User: What surface does this nanobody cover on its target, a bacterial methylated-DNA--[protein]-cysteine S-methyltransferase?

Target: MDFAKIVLEHVSKIPCGKVLTYKELASATGRPRAYRAVGNALHHNPRPLEVPCHRVIKSDGRVGGYIYGSKKKIGLLRQEGIKIEHGRIRNFTK

Starting nanobody: EVQLVESGGGVVQPGGSLRLSCVASRIISSINVMAWYRQTPGNQRDWLATIWSDGDTFYADSVKGRFTVSRDNAKNTVYLQMNSLRPEDTALYYCRDGLRNYWGQGTLVTVSS

The two are predicted to dock like this:
């Protein structure tokens, strides 16, 4: 199983209303420093929405990019009950 | 919990057209994205099309140019207009709130001569 598939398998397990950071996701795949490769795997997600890559955010609480654009990513996260202000998850603690 | 009910399936000849509907059973306050899928027996569901609340649409290559997804927010309905149908389009068709992980019964489309 290639690395991108491993990344997307982990992403598929993130529940509605929850998030992981890129750092947490890289660690979960066994390659804790592979941030760029994780980002590339998410950017090329062939099953958007079904594999919820919009639930992966930056360690500082910023929402980050998304294959449909960050505006749609914010909209999805808000629909899931996550409060976001100026591109950052409100009261983000991790 | 919102239920989504698919309808409009049936038997049609190759080259024909069908319009599927996906109706929410209760009024819902926000759905940012709806998607259509199809499934043949023994296979995974295939993504077909996505429509966002701002009107943006996205299509799988296999249906681009033949299928059109649209949305009527006042009626809580998403449509899939299917044109130039082929026998390989025979499947159960499902709609889904793009963020929710549940599936209804689907609506059967059979394309046969």
């Amino acid at each position: 199983m290639d690395f991108a598939k491993i990344v997307l398998e982990h992403v598929s397990k993130i529940p509605c209303g929850k998030v992981l950071t890129y750092k947490e996701l890289a660690s979960a795949t066994g390659r804790p420093r592979a941030y760029r490769a994780v980002g590339n795997a998410l950017h090329h997600n062939p099953r958007p929405l079904e594999v919820p890559c919009h639930r992966v955010i930056k360690s500082d609480g910023r929402v980050g990019g998304y294959i449909y654009g960050s505006k749609k990513k914010i909209g999805l996260l808000r629909q899931e009950g996550i409060k976001i202000e100026h591109g950052r998850i409100r009261n983000f603690t991790k | 919990e919102v239920q989504l009910v698919e309808s409009g399936g049936g038997v049609v000849q190759p080259g024909g057209s069908l319009r599927l509907s996906c109706v929410a059973s209760r009024i819902i306050s926000s759905i940012n994205v709806m998607a259509w899928y199809r499934q043949t027996p023994g296979n995974q569901r295939d993504w077909l099309a996505t429509i966002w609340s701002d009107g943006d649409t996205f299509y799988a290559d296999s249906v681009k140019g033949r299928f059109t997804v649209s949305r009527d927010n006042a009626k809580n309905t998403v449509y899939l207009q299917m044109n130039s149908l082929r026998p390989e389009d025979t499947a159960l068709y499902y709609c889904r709130d793009g963020l929710r992980n549940y599936w209804g019964q689907g609506t059967l489309v059979t394309v046969s001569s």

Advisor: The surface to watch is a helix and its neighbouring loops, although the starting nanobody has no reliable placement on the target. All structures and binding effects here come from computation rather than measurement. Numbering runs sequentially along each chain, not by an antibody scheme. Each round mutates the parent, meaning the best binder so far, and is judged against it.

User: Round 1 makes Asn32→Leu in CDR1 and Phe58→Ile in CDR2, with no established contacts for either old residue. Is the prediction beneficial, detrimental or neutral?

Advisor: Detrimental. The variant also lacks a dependable placement, so contacts cannot explain the decline. The starting design remains the parent.

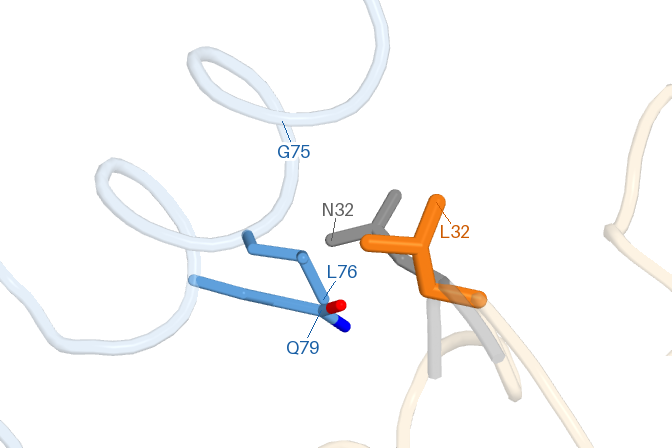
Asn32→Leu near target Gly75, Leu76 and Gln79, with the old side chain gray, the new one orange and target residues blue. Each close-up shows one of several predicted models, with close polar atoms joined by dashes; the discussion ignores those that don't recur across predictions.

User: Round 2 makes Trp52→Tyr and Ser53→Thr in CDR2, again without established contacts. Tell me if this compromises binding.

Advisor: It doesn't; predicted binding strengthens, and this becomes the parent. The binder now has a defined position: Tyr52 hydrogen-bonds to target Tyr66 and lies against Tyr68, Lys72 and Leu76, while Thr53 touches and hydrogen-bonds to target Gln79. An aromatic ring plausibly suits those largely nonpolar side chains, and a hydroxyl suits the glutamine amide, but neither mutation can be credited alone.

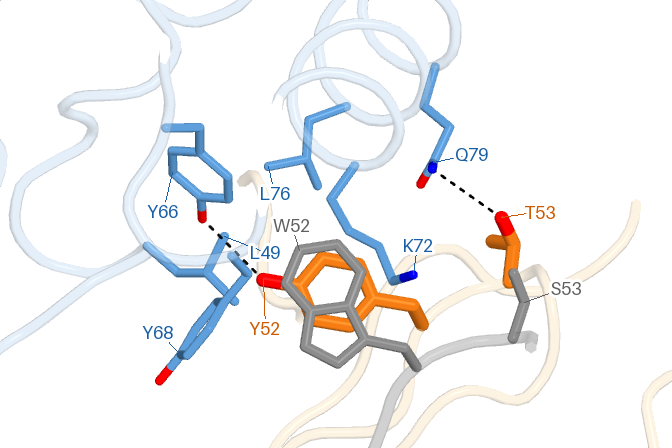
Trp52→Tyr and Ser53→Thr with target Tyr66, Tyr68, Lys72, Leu76 and Gln79.

User: Round 3 combines Tyr52→Thr, Phe58→Tyr and Leu99→Ala. Tyr52 has those contacts, and Phe58 rests on target Tyr68 and Lys72. In CDR3, Leu99 meets target Leu76, Gln79 and Glu80, and its backbone hydrogen-bonds to Arg55. Might this variant bind more poorly?

Advisor: Yes, much poorer binding is expected, with no reliable placement. Shrinking positions 52 and 99 may remove important packing, though the three effects cannot be separated.

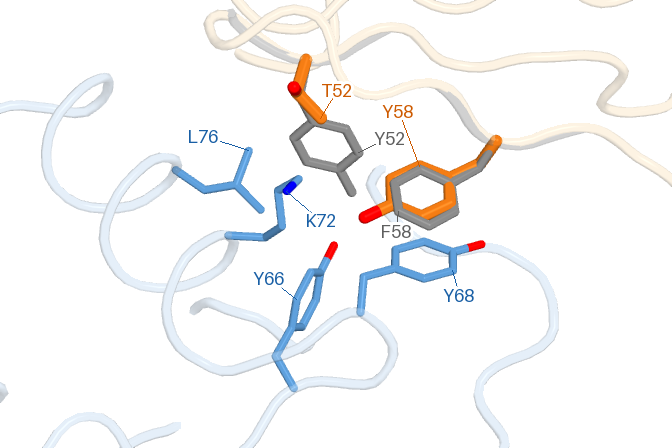
Tyr52→Thr and Phe58→Tyr overlaid on the parent's pose, with target Tyr66, Tyr68, Lys72 and Leu76.

User: Round 4 is Arg100→Val in CDR3, where the arginine leans on target Cys16. Is the variant predicted to be the better binder?

Advisor: No, it is predicted to be far worse, and its position becomes uncertain. The Cys16 contact hardly explains so large a drop; arginine's reach or charge may matter.

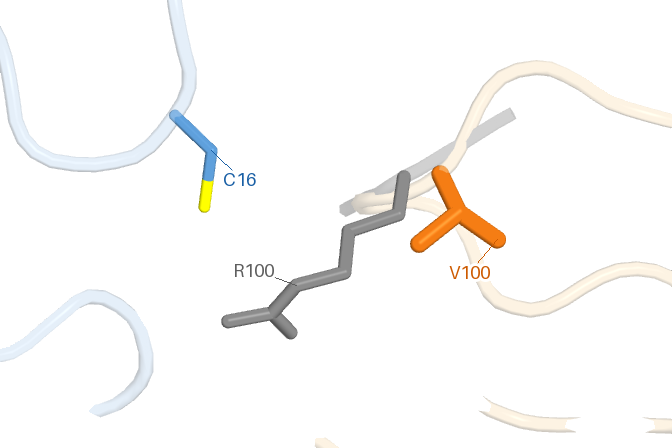
Arg100→Val overlaid on the parent's pose, beside target Cys16.

User: Round 5 is Gly98→Met in CDR3, where the glycine just grazes target Leu49. Label it a gain, a loss or neutral.

Advisor: A large predicted loss, leaving no clear binding arrangement. In this parent, the loop may need glycine's flexibility or lack room for a side chain.

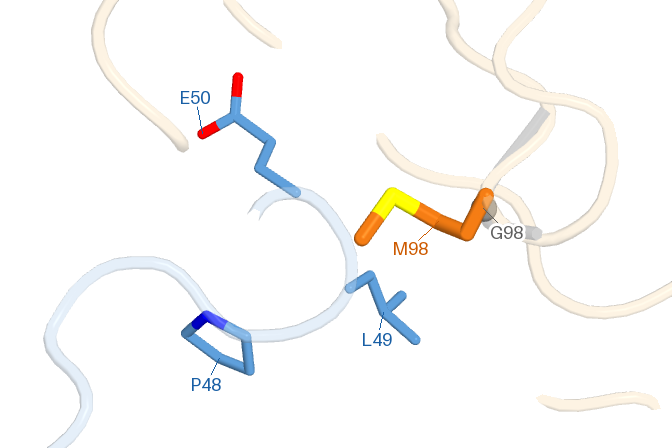
Gly98→Met overlaid on the parent's pose, with target Pro48, Leu49 and Glu50.

User: Round 6, Phe58→Glu, replaces the ring resting on target Tyr68 and Lys72. What does that do to the strength of the complex?

Advisor: It greatly weakens the modelled complex, which loses its defined geometry. Trading ring packing for a charged group that is costly to bury seems unfavorable in this parent.

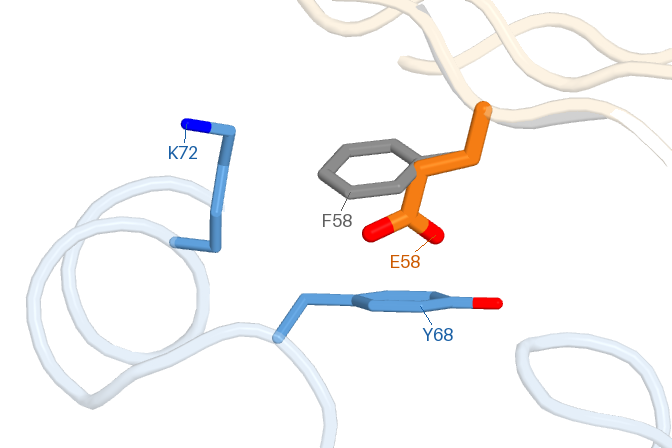
Phe58→Glu overlaid on the parent's pose, with target Tyr68 and Lys72.

User: Round 7 is Asp56→Thr in CDR2. The aspartate lies against target Lys72 and forms a salt bridge with it. Beneficial, detrimental or neutral?

Advisor: Detrimental, by prediction, and the placement becomes unreliable. Neutral threonine cannot keep the charge pairing, which probably contributes.

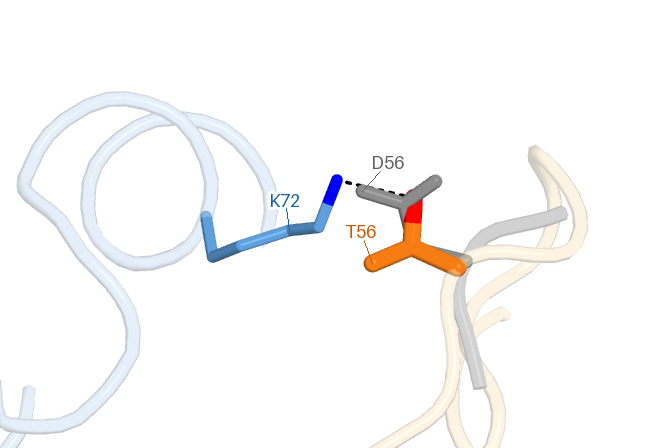
Asp56→Thr beside target Lys72.

User: Round 8 makes Tyr52→Ser and Thr53→Ile, whose old hydroxyls hydrogen-bond to target Tyr66 and Gln79, respectively. Does this compromise binding?

Advisor: Yes, predicted binding is severely compromised, and no trustworthy complex emerges. Serine lacks the ring and isoleucine lacks the hydroxyl, so either could be responsible. The round 2 design is still the parent.

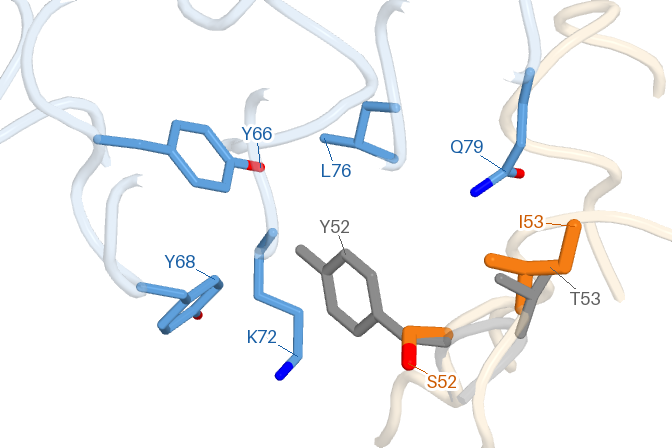
Tyr52→Ser and Thr53→Ile overlaid on the parent's pose, with target Tyr66, Tyr68, Lys72, Leu76 and Gln79.

User: Round 9 combines Tyr52→Trp, Phe58→Glu and Gly98→Met. Both old rings contact target Tyr68 and Lys72, and the glycine brushes target Leu49. Might we expect poorer binding?

Advisor: No, it is expected to bind far better, and becomes the parent. Trp52 gives up the hydrogen bond to target Tyr66 but spans Leu49, Tyr68, Lys72 and Leu76. Glu58 hydrogen-bonds to target Tyr68, and Met98 settles against target Leu49. Elsewhere, binder Asn32 gains contact with target Gln79, and binder Arg96 switches from packing to a salt bridge with target Glu50, which binder Tyr37 no longer lies against.

Glu58 and Met98 each do badly alone, so their effects depend on context. Perhaps the three mutations together reseat the binder around Leu49.

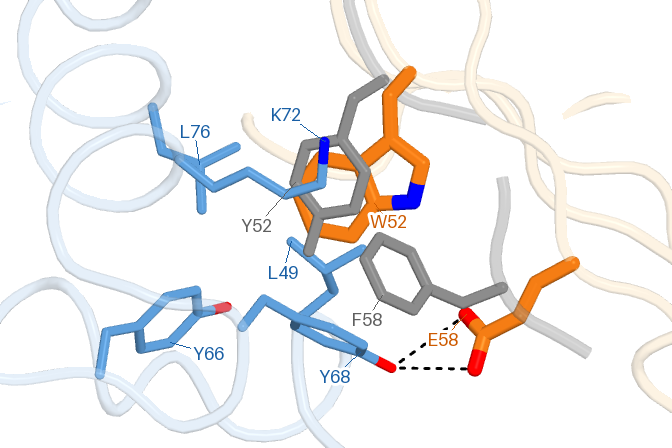
Tyr52→Trp and Phe58→Glu with target Leu49, Tyr66, Tyr68, Lys72 and Leu76.

User: Round 10 is Asp54→Asn in CDR2. This aspartate also forms a salt bridge with target Lys72. Is the variant the better binder?

Advisor: No, it is predicted to be worse. Asn54 keeps no consistent target contact. Since the two side chains are similar in size, the lost charge is the likely cause.

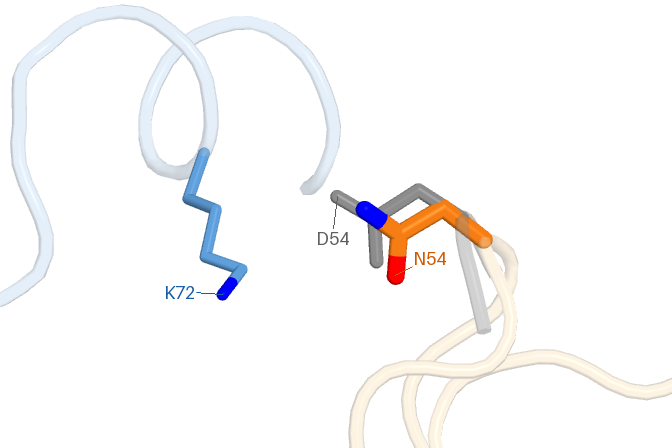
Asp54→Asn beside target Lys72.

User: Round 11 makes Asp54→Trp and Met98→Tyr, replacing partners of target Lys72 and Leu49, respectively. Gain, loss or neutral?

Advisor: A large computed loss, with no settled position. The missing charge, the bulky rings or both could be responsible.

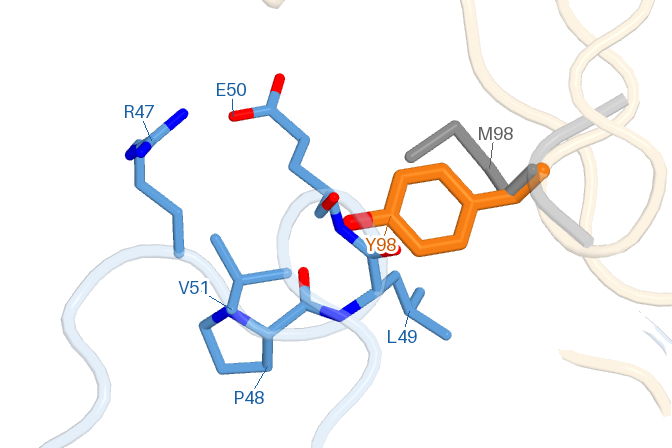
Met98→Tyr overlaid on the parent's pose, with target Arg47 through Val51.

User: Round 12 is Val33→Leu in CDR1, where valine sits against target Leu49 and Leu76. What happens to the strength of the complex?

Advisor: It is predicted to fall sharply. Leu33 touches the same leucines, so the contacts don't explain it. The longer side chain may fit a tight space poorly.

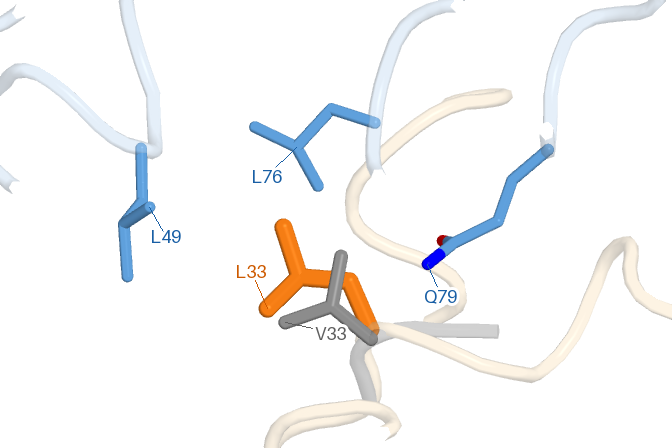
Val33→Leu with target Leu49, Leu76 and Gln79.

User: Round 13 makes Asn32→Arg, Thr50→Met and Arg100→Tyr. Asn32 rests on target Gln79, Thr50 in CDR2 skims target Leu49, and Arg100 now only brushes target Cys16 and Gln79. Which label fits: beneficial, detrimental or neutral?

Advisor: Strongly detrimental in the prediction, with no dependable placement. Crowding or the removal of Arg100 could contribute, but nothing singles out a cause.

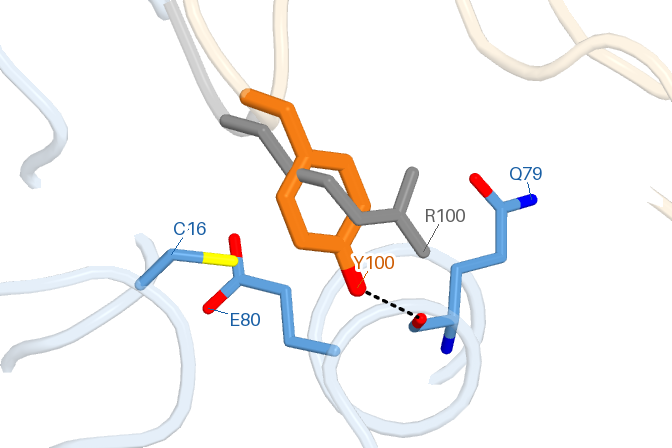
Arg100→Tyr with target Cys16, Gln79 and Glu80.

User: Round 14 makes Trp52→Phe, Thr53→Tyr and Asp56→Thr. On the target, the tryptophan covers Leu49, Tyr68, Lys72 and Leu76, the old threonine hydrogen-bonds to Gln79, and the aspartate pairs with Lys72. Tell me if binding is compromised.

Advisor: No, predicted binding is about the same, and the parent stays. Phe52 keeps the tryptophan's partners except Tyr68. Tyr53 lies along target Lys72, Gly75, Leu76 and Gln79, hydrogen-bonding to the Lys72 backbone, and Thr56 also hydrogen-bonds to that lysine. Binder Val33 loses both target leucines. Tyrosine's broader contact may offset the losses.

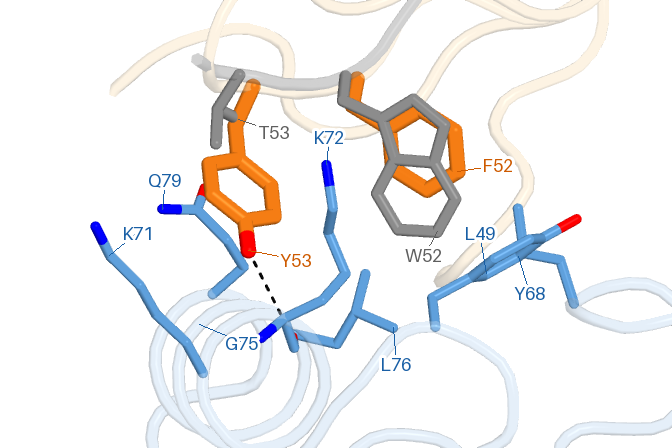
Trp52→Phe and Thr53→Tyr with target Leu49, Tyr68, Lys72, Gly75, Leu76 and Gln79.

User: Round 15 makes Asp56→Ile and Leu99→Ile. The aspartate pairs with target Lys72, and the leucine meets target Leu76, Gln79 and Glu80. Might this bind more poorly?

Advisor: Yes, far poorer binding is expected. Ile56 scarcely reaches Lys72. Ile99 keeps the backbone hydrogen bond to target Arg55 but loses Gln79. Binder Val33 loses target Leu76, while binder Tyr37 regains target Glu50. The lost polar partner for Lys72 and the altered branching at 99 are both plausible causes.

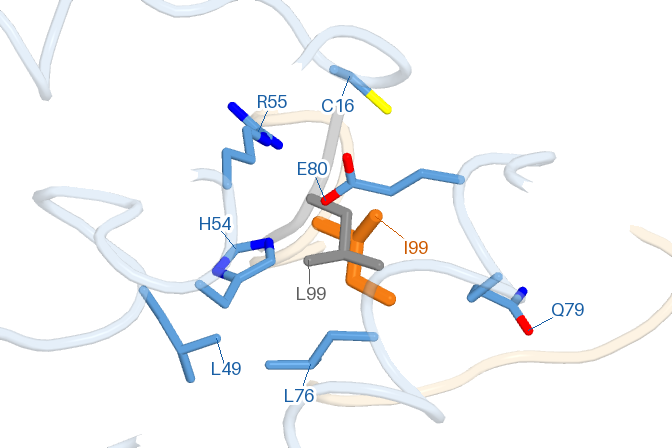
Leu99→Ile with target Arg55, Leu76, Gln79 and Glu80.

User: Round 16 makes Thr53→Ser and Asp56→Pro, changing polar partners of target Gln79 and Lys72. Is this predicted to be the better binder?

Advisor: No, it is predicted to be much worse. Both new residues only graze those partners, and binder Val33 loses target Leu76. Serine's missing methyl may loosen the fit, while proline removes a charge and may distort CDR2.

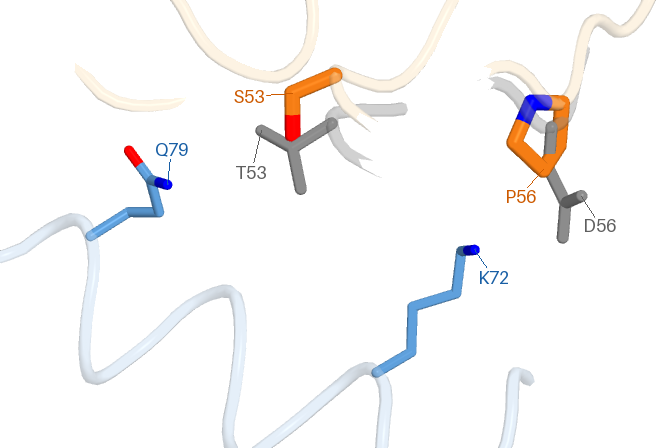
Thr53→Ser and Asp56→Pro with target Lys72 and Gln79.

User: Round 17 makes Trp52→Val, Thr53→Arg and Leu99→Thr. Between them, the old residues cover target Lys72, Leu76, Gln79 and Glu80 along the helix. Gain, loss or neutral?

Advisor: A large predicted loss. The binder sits differently, with Val52 grazing target Glu80 and Gly81, Thr99 grazing target Cys16, and Arg53 finding no stable partner. Losing the large hydrophobic side chains may unseat it. The round 9 design remains the parent.

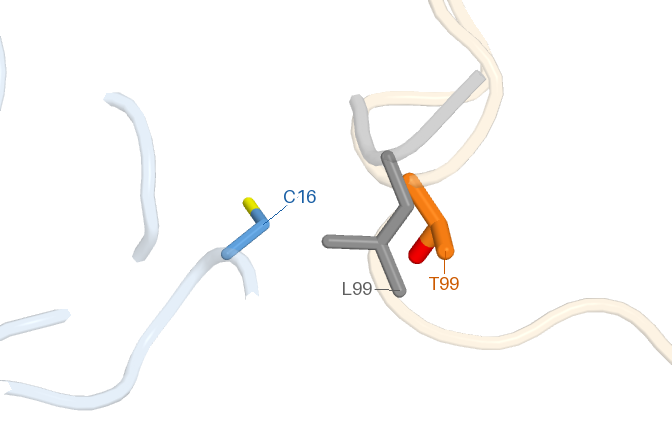
Leu99→Thr near target Cys16, with the parent overlaid on the variant's pose.

User: Round 18 is Asn32→Pro, where the asparagine rests on target Gln79. What does it do to the strength of the complex?

Advisor: It strengthens the modelled complex and is carried forward. Pro32 still contacts Gln79, and binder Arg100 gains a hydrogen bond to that residue's backbone. Proline may stiffen CDR1 in a suitable shape.

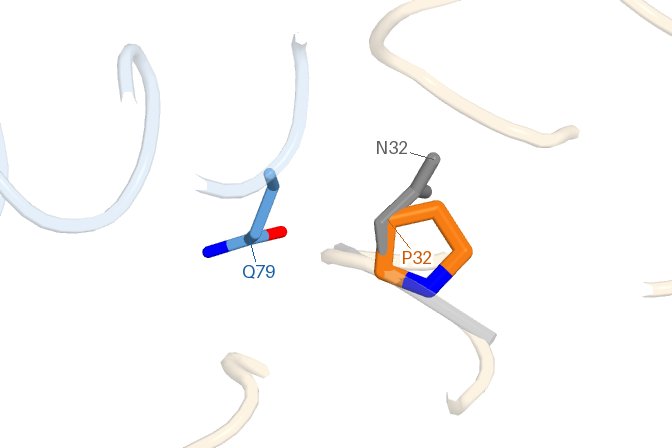
Asn32→Pro beside target Gln79.

User: Which design is best overall, and what does this target want from a binder?

Advisor: The round 18 design is best, predicted to bind far better than the start. It carries Asn32→Pro, Ser53→Thr, Phe58→Glu and Gly98→Met, with the original Trp52 restored.

Final nanobody: EVQLVESGGGVVQPGGSLRLSCVASRIISSIPVMAWYRQTPGNQRDWLATIWTDGDTEYADSVKGRFTVSRDNAKNTVYLQMNSLRPEDTALYYCRDMLRNYWGQGTLVTVSS

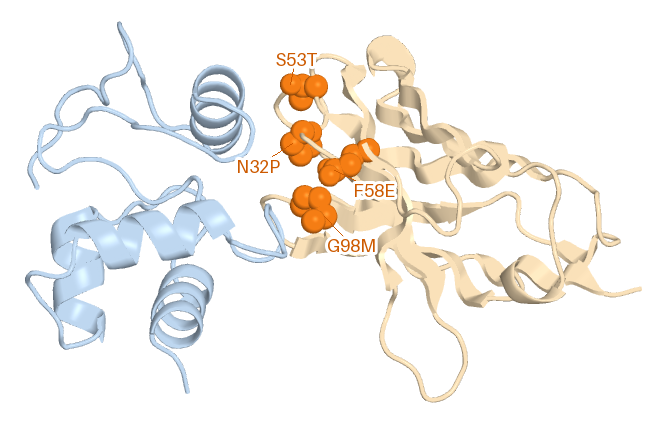
The whole final complex, with the target pale blue, the binder pale orange and side chains differing from the start as orange spheres.

The predictions favor a closely fitted hydrophobic centre. An aromatic residue at binder position 52 covers target Lys72 and Leu76, with tryptophan also reaching Leu49 and Tyr68. Binder Val33 meets both target leucines, and binder Met98 meets Leu49. Binder Leu99 lies against target Gln79 and Glu80 while its backbone hydrogen-bonds to Arg55.

Around that centre, they favor complementary polar groups: binder Asp54 and Asp56 for target Lys72, binder Arg96 and framework Tyr37 for target Glu50, and binder Glu58 for target Tyr68. Binder Pro32, Thr53, Arg100 and the Val33 backbone gather around target Gln79.

They disfavor lengthening Val33, swapping Arg100 for valine, and removing either aspartate without compensating contacts. Variants with small residues at 52 or replacements for Leu99 also fare badly, though always alongside other mutations. Glu58 and Met98 are favored as a set with Trp52, whereas either alone in the Tyr52 parent sharply weakens predicted binding.